Researcher: The target is a metal-binding protein from Alphaproteobacteria: MTTKPRLNICTTCTASNADAPSNPRHGQTLFDRMQELCATRDLPFDLKPVECLTNCKSGCSVALNGSGKWGYVYGNVDPESMIDDLCELASKYAESEKGIVAWRERPDALRRNVIARIPPLD

The starting binder is a nanobody: QVQLQESGGGLVQPGGSLRLSCAASGRNFRYATMSWFRQAPGKEREFVATAGPFKDKTFYADSVQGRFTVSRDNAKNTVYLQMNSLKPEDTAVYYCAINTSFTDPNRYDYWGQGTQVTVSS

In silico complex, binder last:
């Protein structure tokens, strides 16, 4: 039985395209909107809220990880315009055995938003 | 360029069966919702059935529940509608439609040209 991969969402980030911080933070808004989708849609990934202290200038930040898969950190995610793209990306990630989503297969809005990748454990 | 092509319509007697197909090209719709709508003469277009992208999620209008079965073949980028126990009130032009949005359940940006289904004795 394969555990679903996780989409980790930084709840304390400010969106990089925002003129000012918001209350709630842009990252919390992103998480809340994704959580609502996961509650009403049968999506192939889980959500986890995280506090991200290292990528504040490239917010909002998210990270994909899963057993046996490469990990990916994405930045500059806009909670108002990129939710559909993020859902598609996370779904492609979930169906990729090694977690690799080729550059040309990434949604256009997120194609160039990879900040880092992390090799799988072991 | 995206194109949706319906096929399988025709004339059938009441109680008969038809199987509609809609093949999509120009884009892979693996993660999209694929749906069937129909429009009878003088009526507004109405929802018939939906095939969601995950875990065989399907949903049907009350008027067809139990008689129609929607399915999809992701490798062929194709959605099907098996119509059994057809009634004269099922007479309509049937359209396939595709919604690529996760957030807007009514955003059907891609439509086929339609295929005529006529149920008459």
């Amino acid at each position: 039985m394969t555990t679903k991969p996780r989409l980790n969402i930084c709840t304390t980030c400010t969106a990089s395209n925002a003129d000012a911080p918001s209350n709630p933070r842009h990252g919390q808004t992103l998480f809340d909107r994704m959580q609502e989708l996961c509650a009403t849609r049968d999506l192939p990934f889980d959500l986890k809220p995280v506090e991200c202290l290292t990528n504040c200038k490239s917010g909002c930040s998210v990270a994909l990880n899963g057993s046996g898969k490469w990990g990916y950190v994405y930045g500059n995610v806009d909670p108002e315009s990129m939710i559909d793209d993020l859902c598609e990306l996370a779904s492609k990630y979930a169906e990729s055995e090694k977690g690799i989503v080729a550059w040309r297969e990434r949604p256009d809005a997120l194609r160039r938003n990879v900040i880092a990748r992390i090799p799988p454990l072991d | 360029q995206v194109q949706l092509q319906e096929s399988g319509g025709g004339l059938v007697q009441p109680g008969g069966s038809l199987r509609l197909s809609c093949a999509a090209s120009g884009r892979n719709f693996r993660y999209a919702t694929m749906s069937w709508f129909r429009q009878a003469p003088g009526k507004e277009r109405e929802f018939v059935a939906t095939a969601g992208p995950f875990k065989d999620k399907t949903f049907y209008a009350d008027s067809v529940q139990g008689r129609f079965t929607v399915s999809r073949d992701n490798a062929k980028n194709t959605v099907y509608l098996q119509m059994n126990s057809l009634k004269p009130e099922d007479t309509a032009v049937y359209y396939c439609a595709i919604n690529t949005s996760f957030t807007d359940p009514n955003r059907y940006d891609y439509w086929g040209q339609g295929t005529q289904v006529t149920v008459s004795s």

Where do they meet?

Modeller: The site combines helical target residues, including Arg41, Asp84, Glu88, Ser91, Lys92 and Glu95, with a loop carrying Asp42, Leu43 and Pro44. The nanobody's CDR1 lies near Lys92 and Glu95, CDR2 against that loop, and CDR3 around Asp84. Numbering runs sequentially along each chain, without an antibody scheme. Every structure and change in binding here comes from computation, not measurement.

Researcher: What do Y31W in CDR1 and P53V in CDR2 do together?

Modeller: The design is predicted to bind far worse. In the parent sequence, Tyr31 rests against the target's Ser91, Lys92 and Glu95 and hydrogen-bonds to Glu95, while Pro53 has no consistent contact. The variant cannot be placed reliably. Tryptophan may be too bulky, or losing proline may reshape CDR2.

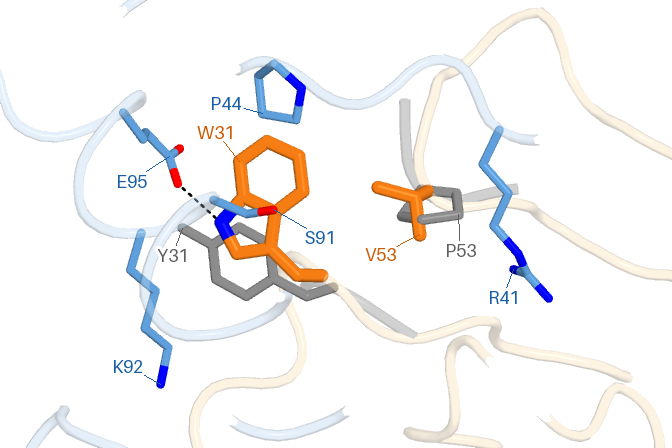
Y31W and P53V near target Arg41, Pro44, Ser91, Lys92 and Glu95, with old side chains gray, new ones orange and target residues blue. Only one of the repeated predictions is pictured each time, with dashes for its possible hydrogen bonds; only those that persist from model to model count as bonds in the text.

Researcher: What about F102L, in CDR3?

Modeller: It is a far poorer predicted binder, with no dependable binding position. Phe102 sits against the target's Leu43, Asp84, Cys87 and Glu88, with backbone hydrogen bonds to Arg41 and Asp84. Leucine is also hydrophobic, so the size and flat shape of the ring probably matter.

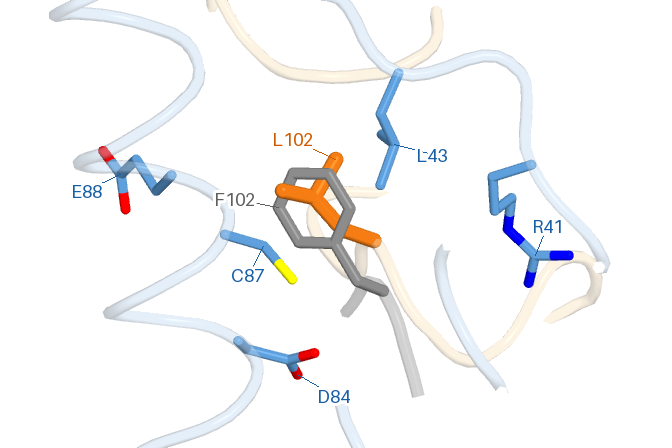
F102L among target Arg41, Leu43, Asp84, Cys87 and Glu88.

Researcher: And R30Y in CDR1 with K57R in CDR2?

Modeller: That pair is predicted to diminish binding greatly. Arg30 forms a salt bridge with target Glu95, and Lys57 leans on target Asp42. Tyrosine removes one charge, while arginine keeps the other in a larger group. The new contacts are uncertain, and neither mutation can be blamed alone.

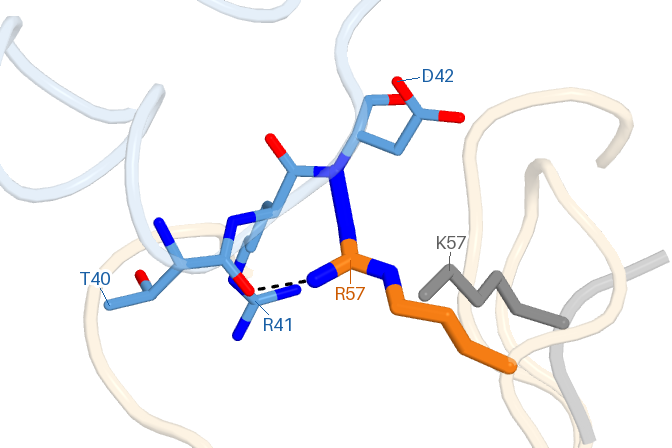
K57R beside target Thr40, Arg41 and Asp42.

Researcher: How do Y31V and T33D, both in CDR1, fare?

Modeller: This design is predicted to bind better and becomes the parent sequence. Val31 keeps the contacts with target Ser91 and Lys92, trading Glu95 for Glu88. Thr33 only grazes target Arg41, and Asp33 has no stable partner.

Elsewhere, the binder's Arg27 gains a salt bridge to target Glu88, and its Asn28 and Arg30 reach target Lys92, although Lys57 leaves target Asp42. A smaller residue at 31 may let CDR1 settle differently, but either mutation could be responsible.

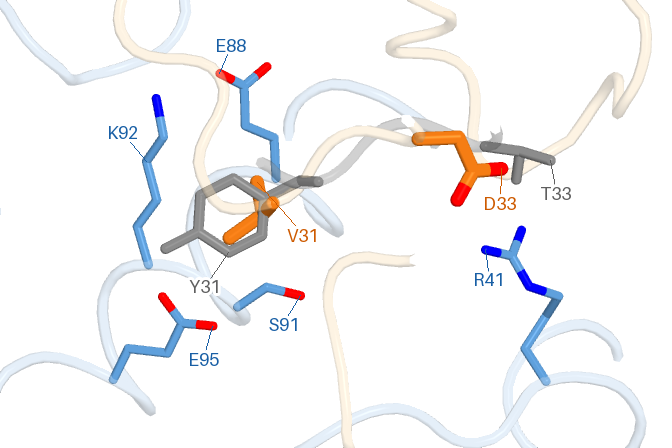
Y31V and T33D with target Arg41, Glu88, Ser91, Lys92 and Glu95.

Researcher: What happens with S101G and R107Y in CDR3?

Modeller: They make a much poorer predicted binder, whose placement is unclear. Both original residues engage target Asp84, Ser101 through a hydrogen bond and Arg107 through a salt bridge. Removing the hydroxyl and the positive charge together plausibly leaves that carboxylate short of partners.

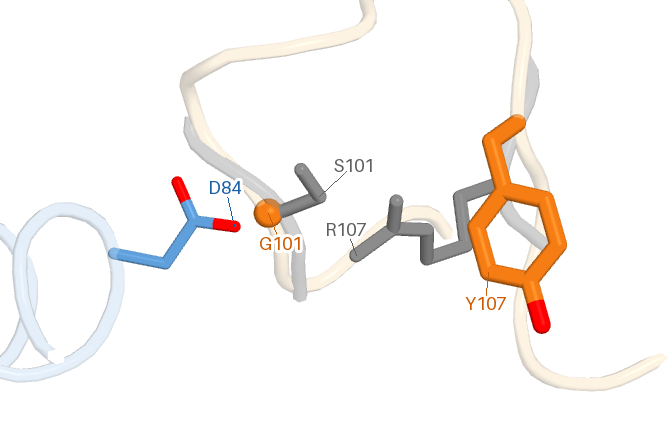
S101G and R107Y around target Asp84.

Researcher: What about R30K with V31H in CDR1?

Modeller: The design is predicted to bind worse. Arg30 touches target Lys92 and pairs with target Glu95 and Glu105, whereas lysine keeps only the Glu95 bridge. His31 adds hydrogen bonds to target Glu88 and Glu95, and Asp33 gains a bridge to target Arg41. However, the binder's Arg27 and Asn28 lose their links, so the new bonds may come at the expense of the loop's overall fit.

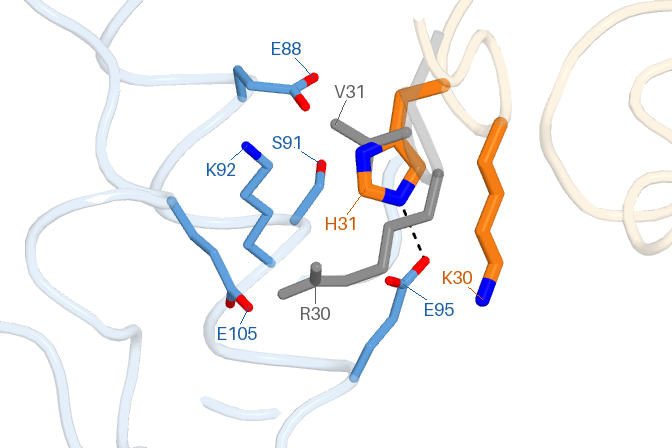
R30K and V31H facing target Glu88, Ser91, Lys92, Glu95 and Glu105.

Researcher: What does F102N do in CDR3?

Modeller: It is predicted to diminish binding sharply, and no trustworthy complex emerges. Small, polar asparagine is probably a poor substitute for a ring that covers the target's Leu43 and Cys87.

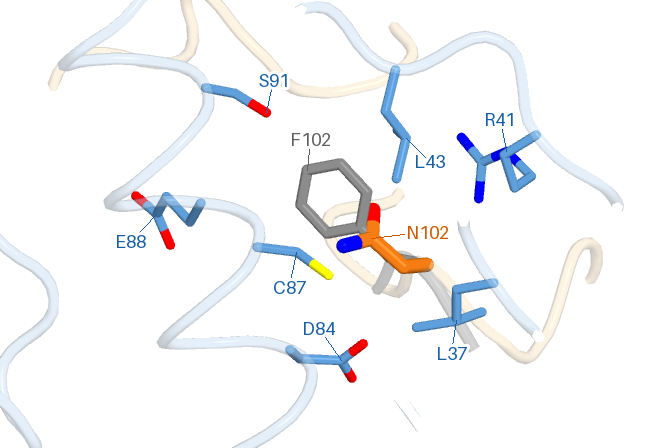
F102N overlaid on the parent's pose, near target Leu43, Asp84, Cys87 and Glu88.

Researcher: And F54L in CDR2 together with F102R?

Modeller: This design is predicted to bind far worse, with its contacts unresolved. Phe54 normally lies against the target's Leu43, Pro44 and Ser91, so both rings flanking Leu43 disappear. Arginine also brings charge to a partly nonpolar patch. Since mutations at 102 alone are already costly, the effect of Leu54 remains unknown.

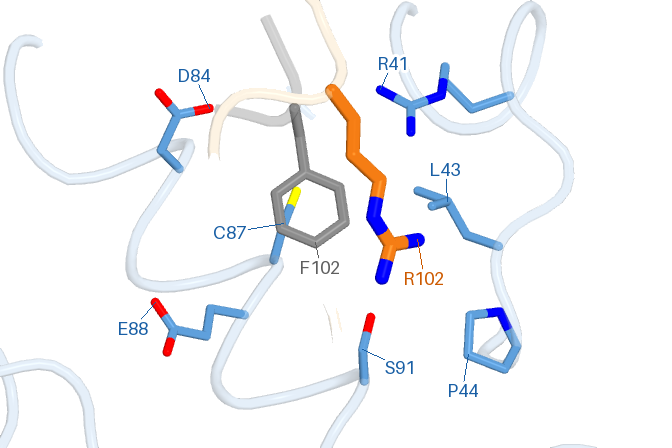
F102R overlaid on the parent's pose, near target Arg41, Leu43, Asp84, Cys87 and Glu88.

Researcher: How does R27I in CDR1 compare?

Modeller: It is a poorer predicted binder. Arg27's salt bridge with target Glu88 disappears, and isoleucine finds no lasting contact. Neighbouring Asn28 also loses its backbone hydrogen bond to target Lys92. Lys57 gains a bridge to target Asp42, apparently too little to compensate.

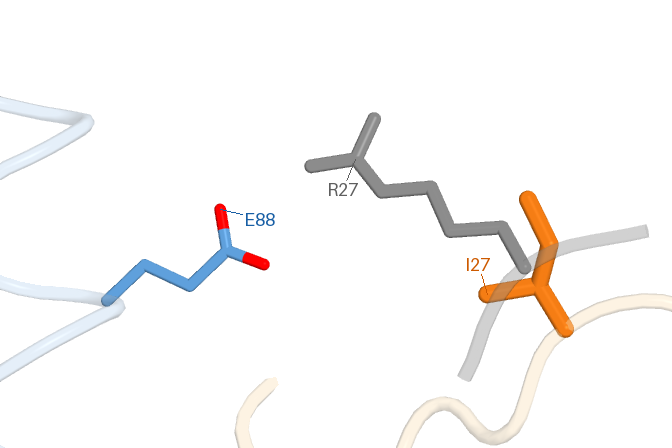
R27I beside target Glu88.

Researcher: What about N28D in CDR1 with P105R in CDR3?

Modeller: The pair is predicted to boost binding, and both mutations enter the parent sequence. Asp28 keeps the backbone hydrogen bond to target Lys92, though it sits near the like charge of target Glu105. Where the binder's Pro105 has no regular contact, Arg105 hydrogen-bonds to the backbone of target Thr40 and lies along target Arg41. That added contact may outweigh repulsion between the arginines, but this design does not separate the two mutations.

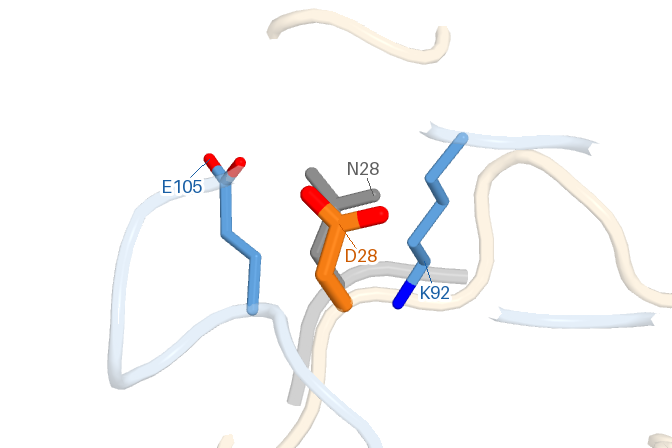
N28D near target Lys92 and Glu105.

Researcher: What does R30Y do by itself on this parent sequence?

Modeller: It gives a better predicted binder and is carried forward. Arg30 bridges to target Glu95 and Glu105 but sits close to the target's positive Lys92. Tyr30 lies against all three and hydrogen-bonds to Glu105. A neutral ring may cover this mixed-charge surface with less repulsion, even though like charges draw closer elsewhere. The earlier loss with R30Y could therefore reflect K57R or the different surrounding sequence.

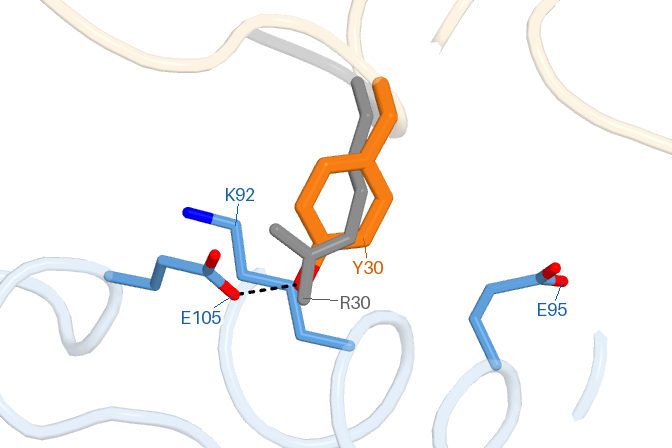
R30Y against target Lys92, Glu95 and Glu105.

Researcher: How about K55L in CDR2 with F102T in CDR3?

Modeller: That design is predicted to bind much worse and has no reliable orientation. Leucine cannot keep Lys55's salt bridge to target Asp42, although it removes a like charge near target Lys4. Threonine is probably too small to replace Phe102, which now also reaches target Leu37. Either loss could contribute.

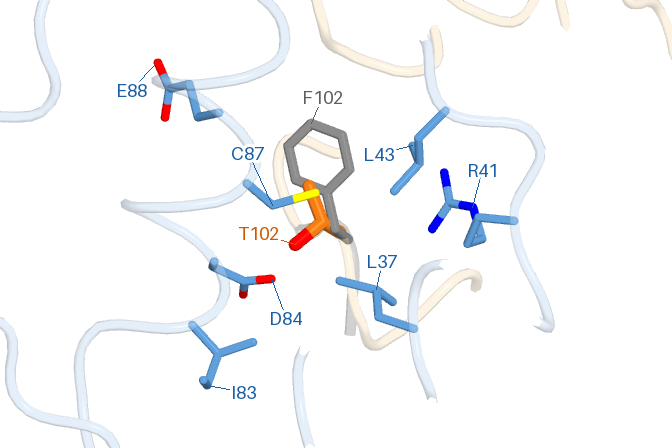
F102T overlaid on the parent's pose, among target Leu37, Leu43, Cys87 and Glu88.

Researcher: What follows from R105N alone, in CDR3?

Modeller: It is predicted to diminish binding greatly, leaving the complex ill-defined. Asparagine is probably too short to reproduce arginine's contacts with target Thr40 and Arg41. This supports a role for Arg105 in the present sequence. Earlier designs dock with proline there, however, so those lost contacts may not be the whole explanation.

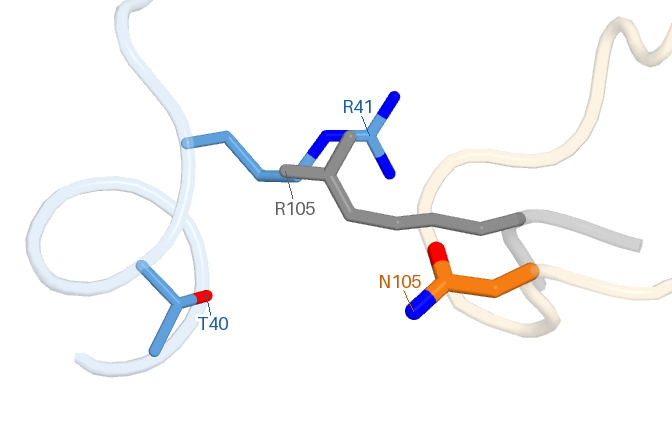
R105N beside target Thr40 and Arg41.

Researcher: And R27P in CDR1?

Modeller: The result is a far poorer predicted binder, without a credible docked position. Like isoleucine, proline cannot form the salt bridge to target Glu88. It also restricts the backbone, which might explain the larger drop, although the parent sequences differ.

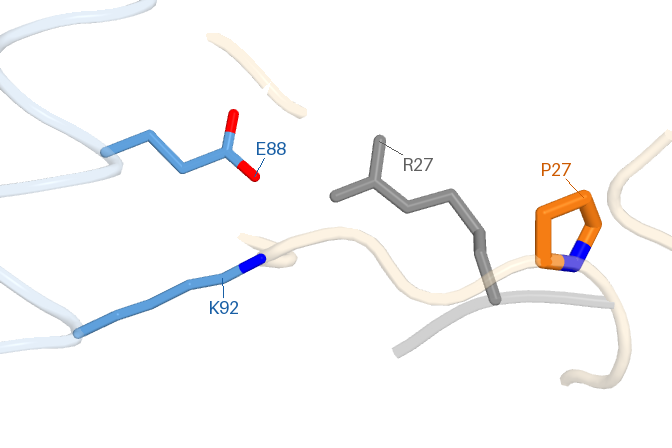
R27P overlaid on the parent's pose, near target Glu88 and Lys92.

Researcher: What about V31Q in CDR1 with R107S in CDR3?

Modeller: Together they are predicted to diminish binding severely, and the new contacts cannot be assigned. Glutamine puts a longer, polar side chain where valine meets target Ser91 and Lys92, while serine gives up the salt bridge to target Asp84. Their shares of the loss are unknown.

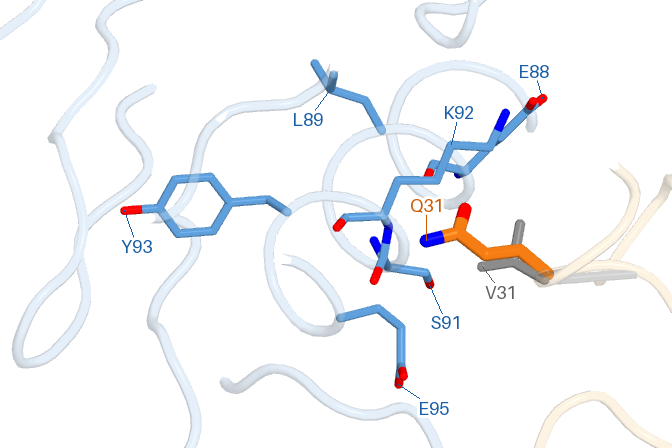
V31Q overlaid on the parent's pose, near target Glu88, Ser91, Lys92 and Glu95.

Researcher: How do Y30R and V31I in CDR1 fare?

Modeller: The design is predicted to bind far worse. Arg30 recovers its bridges to target Glu95 and Glu105, and Ile31 touches target Glu88 as well as Ser91 and Lys92. Tyrosine's ring contacts are gone, as is Lys57's bridge to target Asp42. Undoing R30Y probably costs something, and isoleucine may crowd the loop, but the contacts do not explain so large a drop.

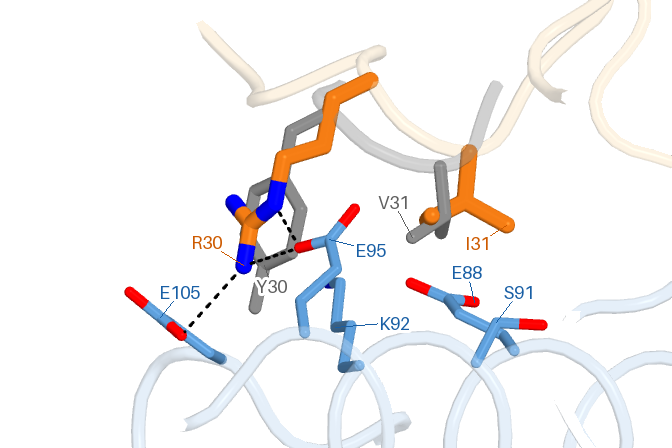
Y30R and V31I with target Glu88, Ser91, Lys92, Glu95 and Glu105.

Researcher: What do R105S and R107Q do in CDR3?

Modeller: They yield a much poorer predicted binder that cannot be positioned with confidence. Shorter, neutral side chains replace the arginine that meets target Thr40 and Arg41 and the one that pairs with target Asp84. Polarity alone seems insufficient for at least one of those roles.

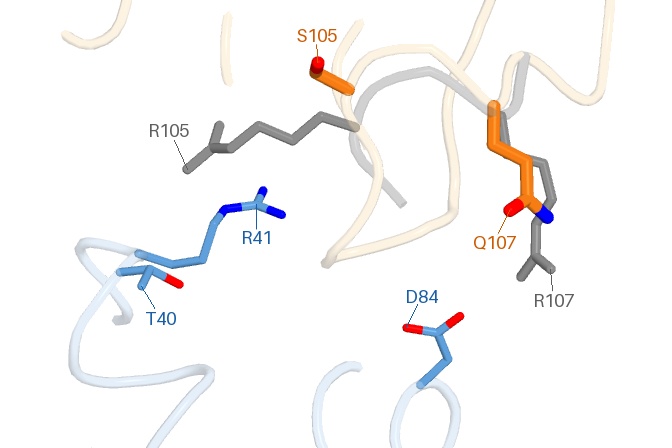
R105S and R107Q overlaid on the parent's pose, near target Thr40, Arg41 and Asp84.

Researcher: And R105E in the same loop?

Modeller: It is predicted to bind far worse, with no convincing bound arrangement. Glutamate might seem a natural partner for target Arg41, but it cannot donate a hydrogen bond to the backbone of target Thr40. Arginine's reach, donors and flat end probably count for more here than simple charge matching.

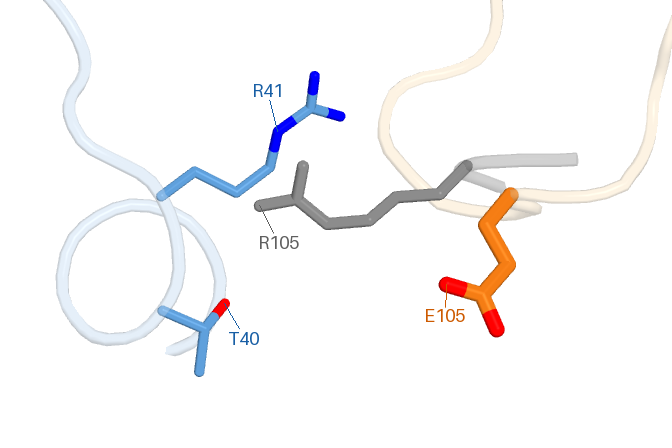
R105E beside target Thr40 and Arg41.

Researcher: Which design comes out best overall?

Modeller: The one carrying N28D, R30Y, Y31V, T33D and P105R is predicted to bind far better than the start, with a confidently modelled interface: QVQLQESGGGLVQPGGSLRLSCAASGRDFYVADMSWFRQAPGKEREFVATAGPFKDKTFYADSVQGRFTVSRDNAKNTVYLQMNSLKPEDTAVYYCAINTSFTDRNRYDYWGQGTQVTVSS

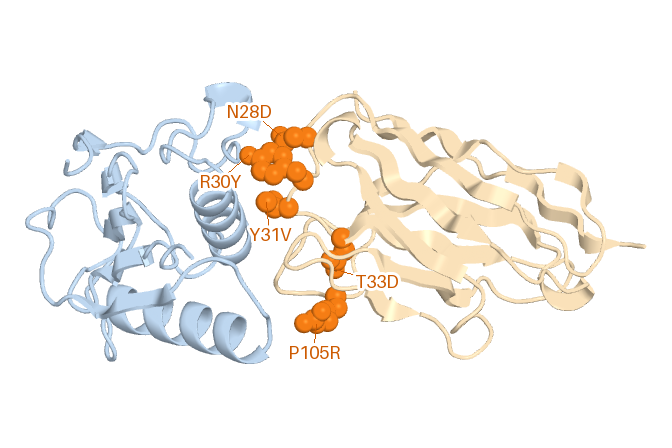
The whole final complex, with the target pale blue, the binder pale orange and side chains that differ from the start as orange spheres.

Researcher: What does this target want from a binder?

Modeller: In CDR3, the predictions favor phenylalanine at 102, against the target's Leu37, Leu43, Cys87 and Glu88. Around it, the binder's Ser101, Thr103 and Arg107 supply hydrogen bonds and positive charge to target Asp84, while Arg105 reaches target Thr40 and Arg41.

In CDR1, they favor arginine at 27 for target Glu88, tyrosine at 30 across target Lys92, Glu95 and Glu105, and compact valine at 31. In the final model, the binder's Asp28 and Asp33 pair with target Lys92 and Arg41 respectively, though neither they nor Val31 are assessed alone. CDR2 keeps Phe54 on target Leu43 and Pro44, and lysines at 55 and 57 beside target Asp42, positions that are likewise changed only in pairs.

The predictions argue against replacing the ring at 102, shortening or reversing the charge of Arg105, removing the charge at 27 and, less certainly, enlarging residue 31 or stripping target Asp84 of its partners.